# Design review: a minibinder against a Fusobacteriaceae nucleotidyl transferase domain protein

The target was the polymerase nucleotidyl transferase domain-containing protein from Fusobacteriaceae.

Target sequence: MNKNEILKKLKENKNIFEEYGVEKIGLFGSYAFGKETSESDIDILIKLKKDKMYKNYCKTKYFLEDLFHKDIDLITINQFEQEYKTKVARDNRDKIRKEILESVIYV

Starting binder sequence: SLEASFDAIFRELAEVYFNETPETRRIGREVLAEARRRHRAAPTSNPRTLLKWFHDTMAEIPKQQ

All structures and effects on binding described here were computed, so they are plausible estimates and not measurements.

## 1. Tyr17 to His

Replacing binder Tyr17 with His left the predicted hold on the target far looser than that of the starting design, which remained the reference. Histidine kept the hydrogen bond to target Thr76 but lost the tyrosine's packing against target Met53. This suggested that the hydrogen bond was not enough without the nonpolar contact.

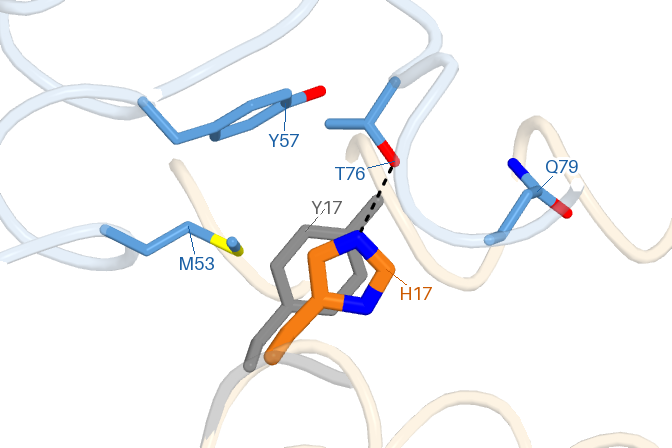
Binder Tyr17 to His, with the old side chain gray, the new one orange, and target Met53, Tyr57, Thr76 and Gln79 blue. Throughout, dashed lines are the polar contacts of just the one model drawn; the description keeps to bonds found in a majority of the models.

## 2. Glu15 to Leu

Prediction: Glu15 to Leu in the binder left binding about as it was. The glutamate, on helix 1, only grazed target Gln82 and Lys85, and leucine only grazed Gln82. So peripheral a position probably had little to gain or lose, and the replacement was not kept.

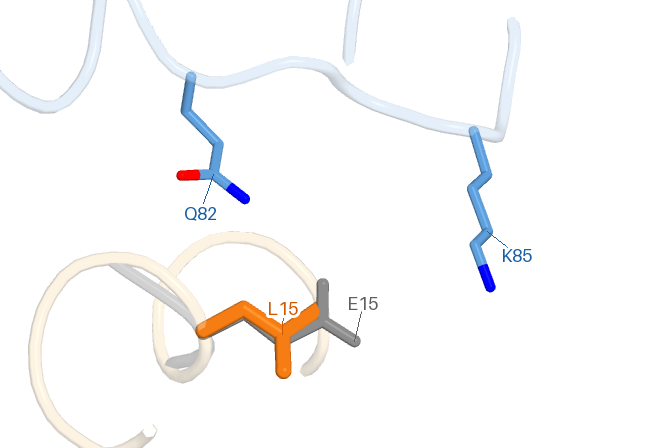
Binder Glu15 to Leu beside target Gln82 and Lys85.

## 3. Val16 to Asp, Leu50 to Tyr and Lys52 to His

Predicted binding after Val16 to Asp, Leu50 to Tyr and Lys52 to His: greatly reduced. In the reference, Val16 rested against target Asn78, Gln79 and Gln82, Leu50 brushed target Asn92, and Lys52 formed salt bridges with target Asp41 and Asp71. The new design could not be placed reliably on the target, so its contacts offered no explanation.

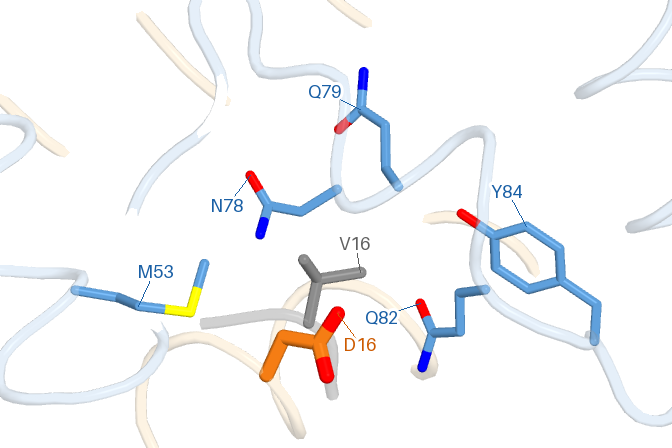
Binder Val16 to Asp with target Met53, Asn78, Gln79, Gln82 and Tyr84.

## 4. Glu12 to Trp

The Glu12 to Trp change hurt predicted binding. From binder helix 1, the glutamate had hydrogen-bonded to a target loop, at the backbone of Lys85 and Thr86 and the side chain of Thr86. Tryptophan instead lay against target Gln79, Gln82 and Tyr84. Its ring cannot accept hydrogen bonds as a carboxylate does, and the new packing apparently did not compensate.

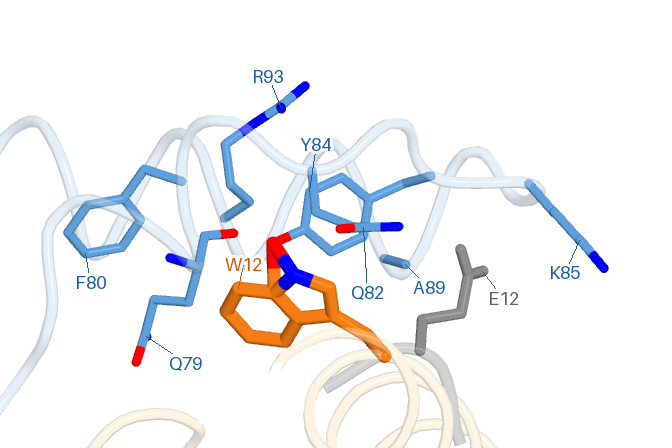
Binder Glu12 to Trp with target Gln79, Gln82, Tyr84, Lys85 and Ala89.

## 5. Leu13 to His, Pro47 to Thr and Ala59 to Val

Note: Leu13 to His, Pro47 to Thr and Ala59 to Val were together expected to weaken the complex. Binder His13 and Thr47 still met target Gln79 and Ile96, respectively, while Val59 added packing against target Tyr57, Cys58 and Tyr62. Binder Lys63 lost its salt bridge to target Glu65, but the contacts did not single out a cause.

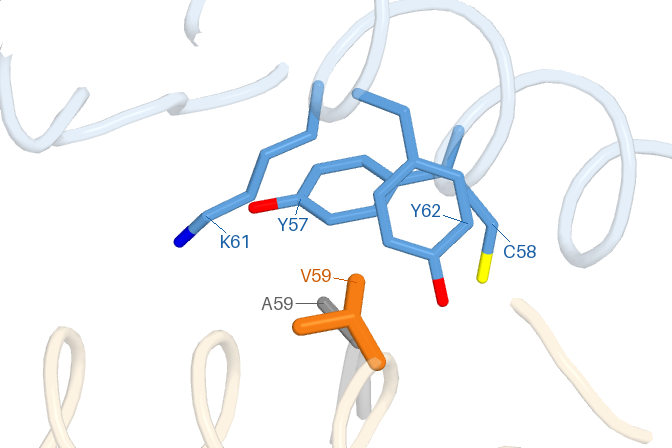
Binder Ala59 to Val among target Tyr57, Cys58, Lys61 and Tyr62.

## 6. Tyr17 to Gln

Tyr17 to Gln left the binder's modelled hold far looser than the reference's. Glutamine only skimmed target Tyr54, Thr76 and Gln79, giving up the packing against Met53 and the hydrogen bond to Thr76. As with histidine, a more polar side chain seemed a poor partner for the target's methionine.

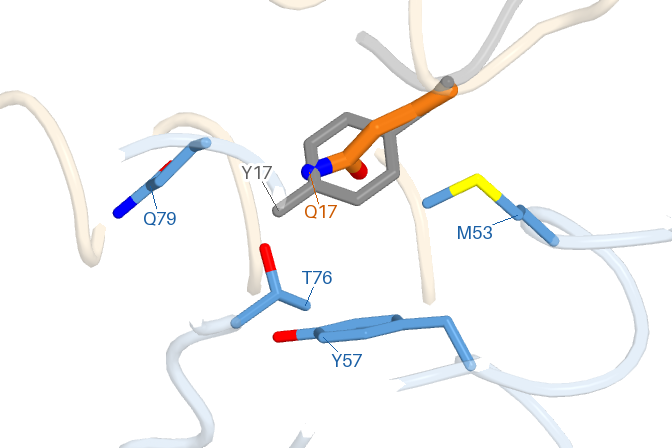
Binder Tyr17 to Gln with target Met53, Tyr57, Thr76 and Gln79.

## 7. Ser5 to Val, Tyr17 to Phe and Lys52 to Ser

As computed, Ser5 to Val, Tyr17 to Phe and Lys52 to Ser in the binder greatly weakened binding. Phe17 stayed against target Met53 and Thr76 without the hydrogen bond, and Val5 scarcely reached target Val88, which serine had contacted. Position 52 traded salt bridges with target Asp41 and Asp71 for a hydrogen bond to Asp73. Losing a positive charge beside these acids was a plausible cause, though it was not tested alone.

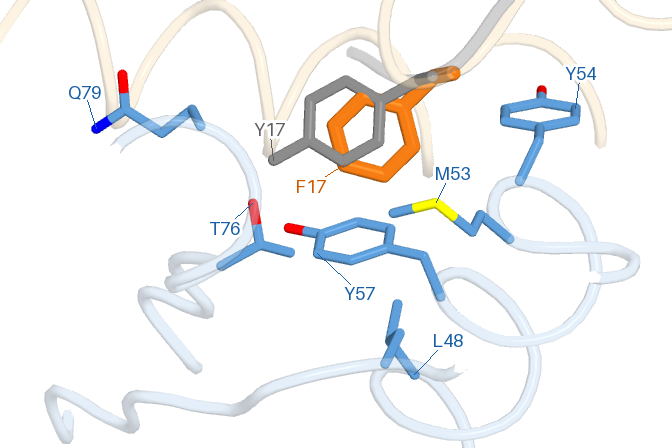
Binder Tyr17 to Phe with target Met53, Tyr54, Tyr57, Thr76 and Gln79.

## 8. Arg48 to Glu

The Arg48 to Glu change was predicted to hurt binding. The arginine, on binder helix 3, had formed salt bridges with target Asp43, Asp73 and Glu99 and leaned on target Ile96. Glutamate lost all of these and put a negative charge near Glu99, presumably turning attraction into repulsion.

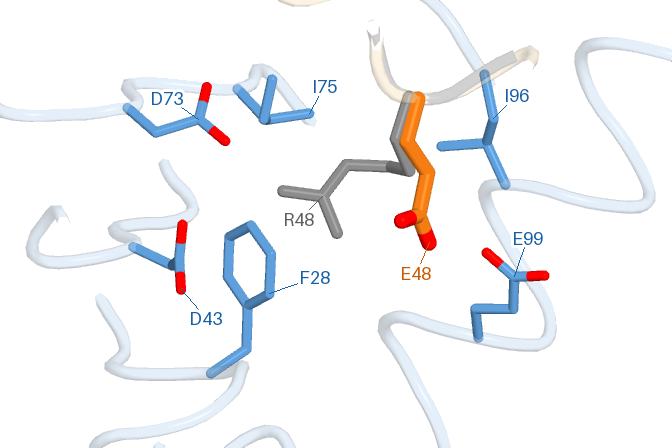
Binder Arg48 to Glu with target Asp43, Asp73, Ile96 and Glu99.

## 9. Ala59 to Ser

The Ala59 to Ser change was about neutral for predicted binding. Serine preserved the alanine's contact with target Lys61 and its backbone hydrogen bond to target Tyr62, and added a hydrogen bond to Lys61. Such a bond may gain little over bonding to water, and the reference kept alanine.

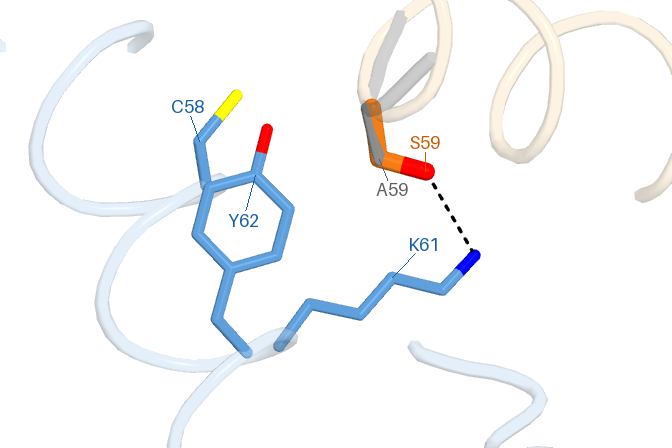
Binder Ala59 to Ser beside target Cys58, Lys61 and Tyr62.

## 10. His55 to Trp

Note: His55 to Trp was expected to weaken the complex severely. The larger ring on binder helix 3 retained contact with target Tyr57 and also reached Thr76. On helix 1, however, binder Val16 lost its packing against target Asn78 and Gln79, and binder Glu12 parted from target Ala89. The extra bulk may have kept that helix from seating properly.

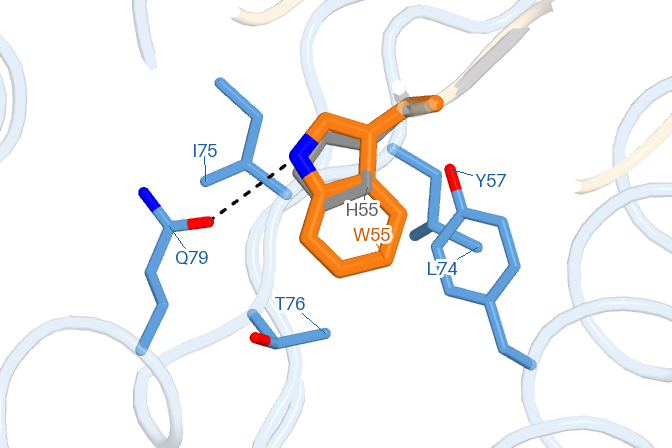
Binder His55 to Trp with target Tyr57, Leu74, Ile75, Thr76 and Gln79.

## 11. Ile9 to Tyr, His55 to Leu and Met58 to Tyr

Ile9 to Tyr, His55 to Leu and Met58 to Tyr left the predicted hold far looser than the reference's. Binder Tyr9 still met target Ala89 and Asn92 but lost Val88. Binder Leu55 touched target Ile75 as well as Tyr57, and binder Tyr58 kept the methionine's contacts with target Tyr54 and Tyr57. These modest differences did not explain so large a drop.

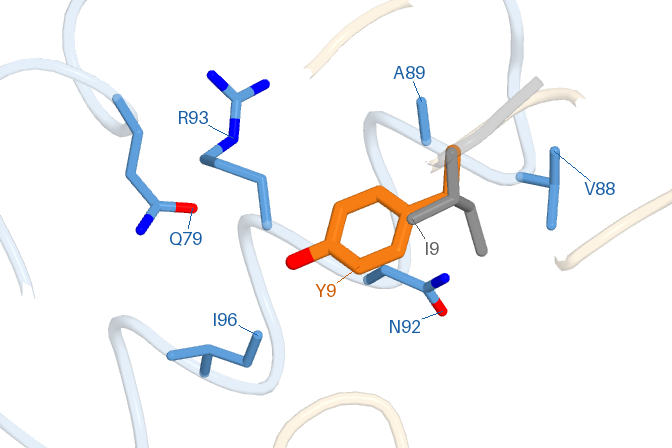
Binder Ile9 to Tyr with target Val88, Ala89, Asn92 and Ile96.

## 12. Pro62 to His

Prediction: Pro62 to His in the binder strengthened binding to the target. Proline, near the end of helix 3, had rested only against target Tyr54. Histidine nestled among target Tyr54, Cys58 and Tyr62, with a hydrogen bond to Tyr62 and a backbone hydrogen bond to Tyr54. A polar side chain likely suited these tyrosines, and removing proline may also have steadied the helix. This design became the reference.

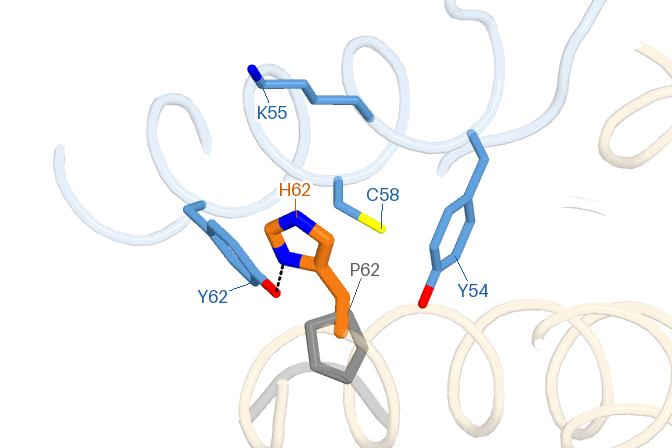
Binder Pro62 to His among target Tyr54, Lys55, Cys58 and Tyr62.

## 13. Phe18 to Tyr

Computed binding after Phe18 to Tyr: reduced, tentatively. Either ring at this binder loop position lay against target Tyr54, but binder Met58 and His62 lost their backbone hydrogen bonds to that residue. The added hydroxyl may have disturbed the fit around it, and the replacement was dropped.

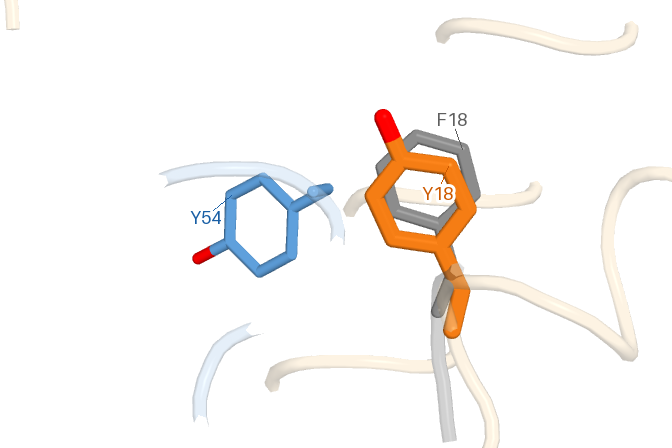
Binder Phe18 to Tyr next to target Tyr54.

## 14. Leu51 to Asn

The Leu51 to Asn change helped predicted binding. Leucine, on binder helix 3, had sat against target Ile75, Gln79 and Ile96. Asparagine gave up Ile75, kept Ile96 and hydrogen-bonded to Gln79, suggesting that the target's amide was better served by a polar partner. Asn51 joined His62 in the reference.

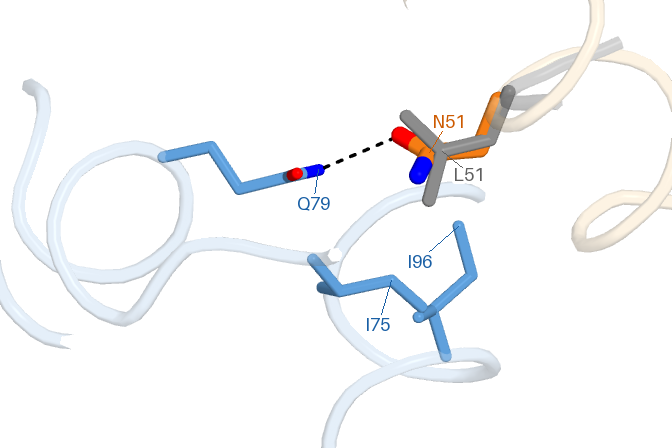
Binder Leu51 to Asn with target Ile75, Gln79 and Ile96.

## 15. Phe6 to Ala

Note: Phe6 to Ala was expected to strengthen the complex. Neither side chain at this helix 1 position made lasting contact with the target. Elsewhere, binder Ser5 left target Val88, and binder Glu20 no longer sat near the like charge of target Asp51. The contacts did not clearly explain the gain, which may have been indirect. Ala6 was carried forward.

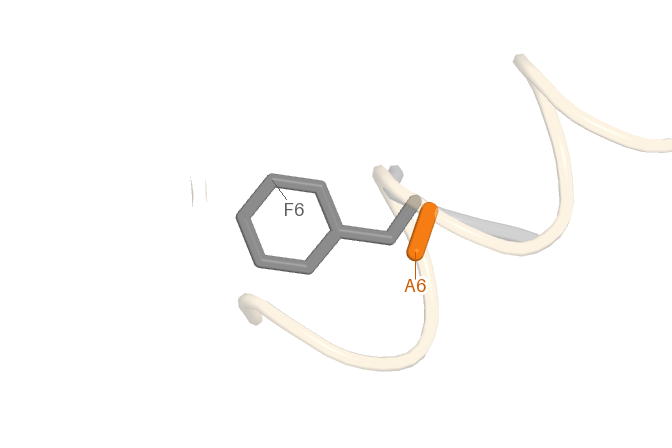
Binder Phe6 to Ala, with no target residue near enough to be drawn.

## 16. Phe18 to Leu, Trp53 to Leu and His62 to Asp

Phe18 to Leu, Trp53 to Leu and His62 to Asp left the modelled hold tighter than the reference's. Binder Leu18 maintained contact with target Tyr54, and binder position 53 had no stable target contact before or after. Binder Asp62 hydrogen-bonded to target Tyr54 and Tyr62, stayed against Cys58 and added a salt bridge to Lys55. That charge pair was a plausible contributor, but no design isolated it. All three replacements entered the reference.

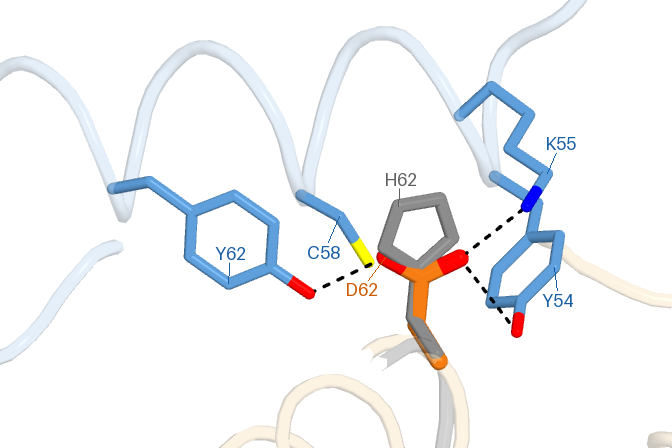
Binder His62 to Asp among target Tyr54, Lys55, Cys58 and Tyr62.

## 17. Tyr17 to Leu

As computed, Tyr17 to Leu in the binder left binding essentially as it was. Leucine lost the contact and hydrogen bond with target Thr76 but stayed against Met53, which histidine and glutamine had failed to do. Although those were tried on an earlier reference, the comparison suggested that nonpolar packing mattered most here. The reference kept Tyr17.

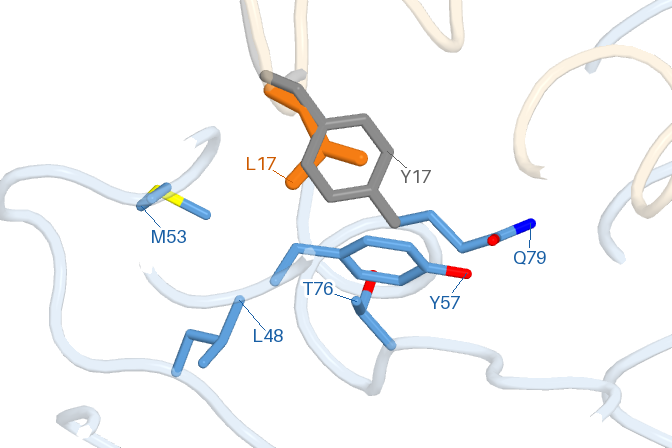
Binder Tyr17 to Leu with target Leu48, Met53, Tyr57, Thr76 and Gln79.

## The best design and what the predictions favored

Design 16 was the best overall, with predicted binding far better than the start's. Relative to the start, it carried Phe6 to Ala, Phe18 to Leu, Leu51 to Asn, Trp53 to Leu and Pro62 to Asp.

Final binder sequence: SLEASADAIFRELAEVYLNETPETRRIGREVLAEARRRHRAAPTSNPRTLNKLFHDTMAEIDKQQ

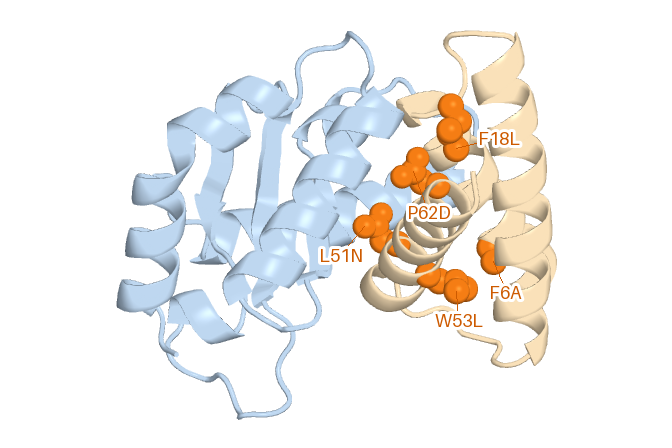
The whole final complex, with the target pale blue, the binder pale orange and side chains that differ from the start as orange spheres.

Along binder helix 3, the predictions favored matching the target's charges and polar groups. They preferred arginine at 48 for target Asp43, Asp73 and Glu99, asparagine at 51 for target Gln79, and a hydrogen-bonding side chain at 62 for target Tyr54 and Tyr62. Binder Lys52 and Asp56 paired with target Asp71 and Lys61, respectively, though neither was tested alone. Alanine and serine both suited binder position 59.

On binder helix 1 and the following loop, they favored glutamate over tryptophan at 12, a side chain at 17 able to pack against target Met53, and a nonpolar residue at 18 for target Tyr54. Alanine was preferred at 6 despite making no steady target contact.

The replacements to avoid, by these predictions, were histidine or glutamine at binder position 17, an acid at 48, tryptophan at 12 or 55, and tyrosine at 18. Overall, they favored side chains that matched the local chemistry of the target over ones that simply added bulk.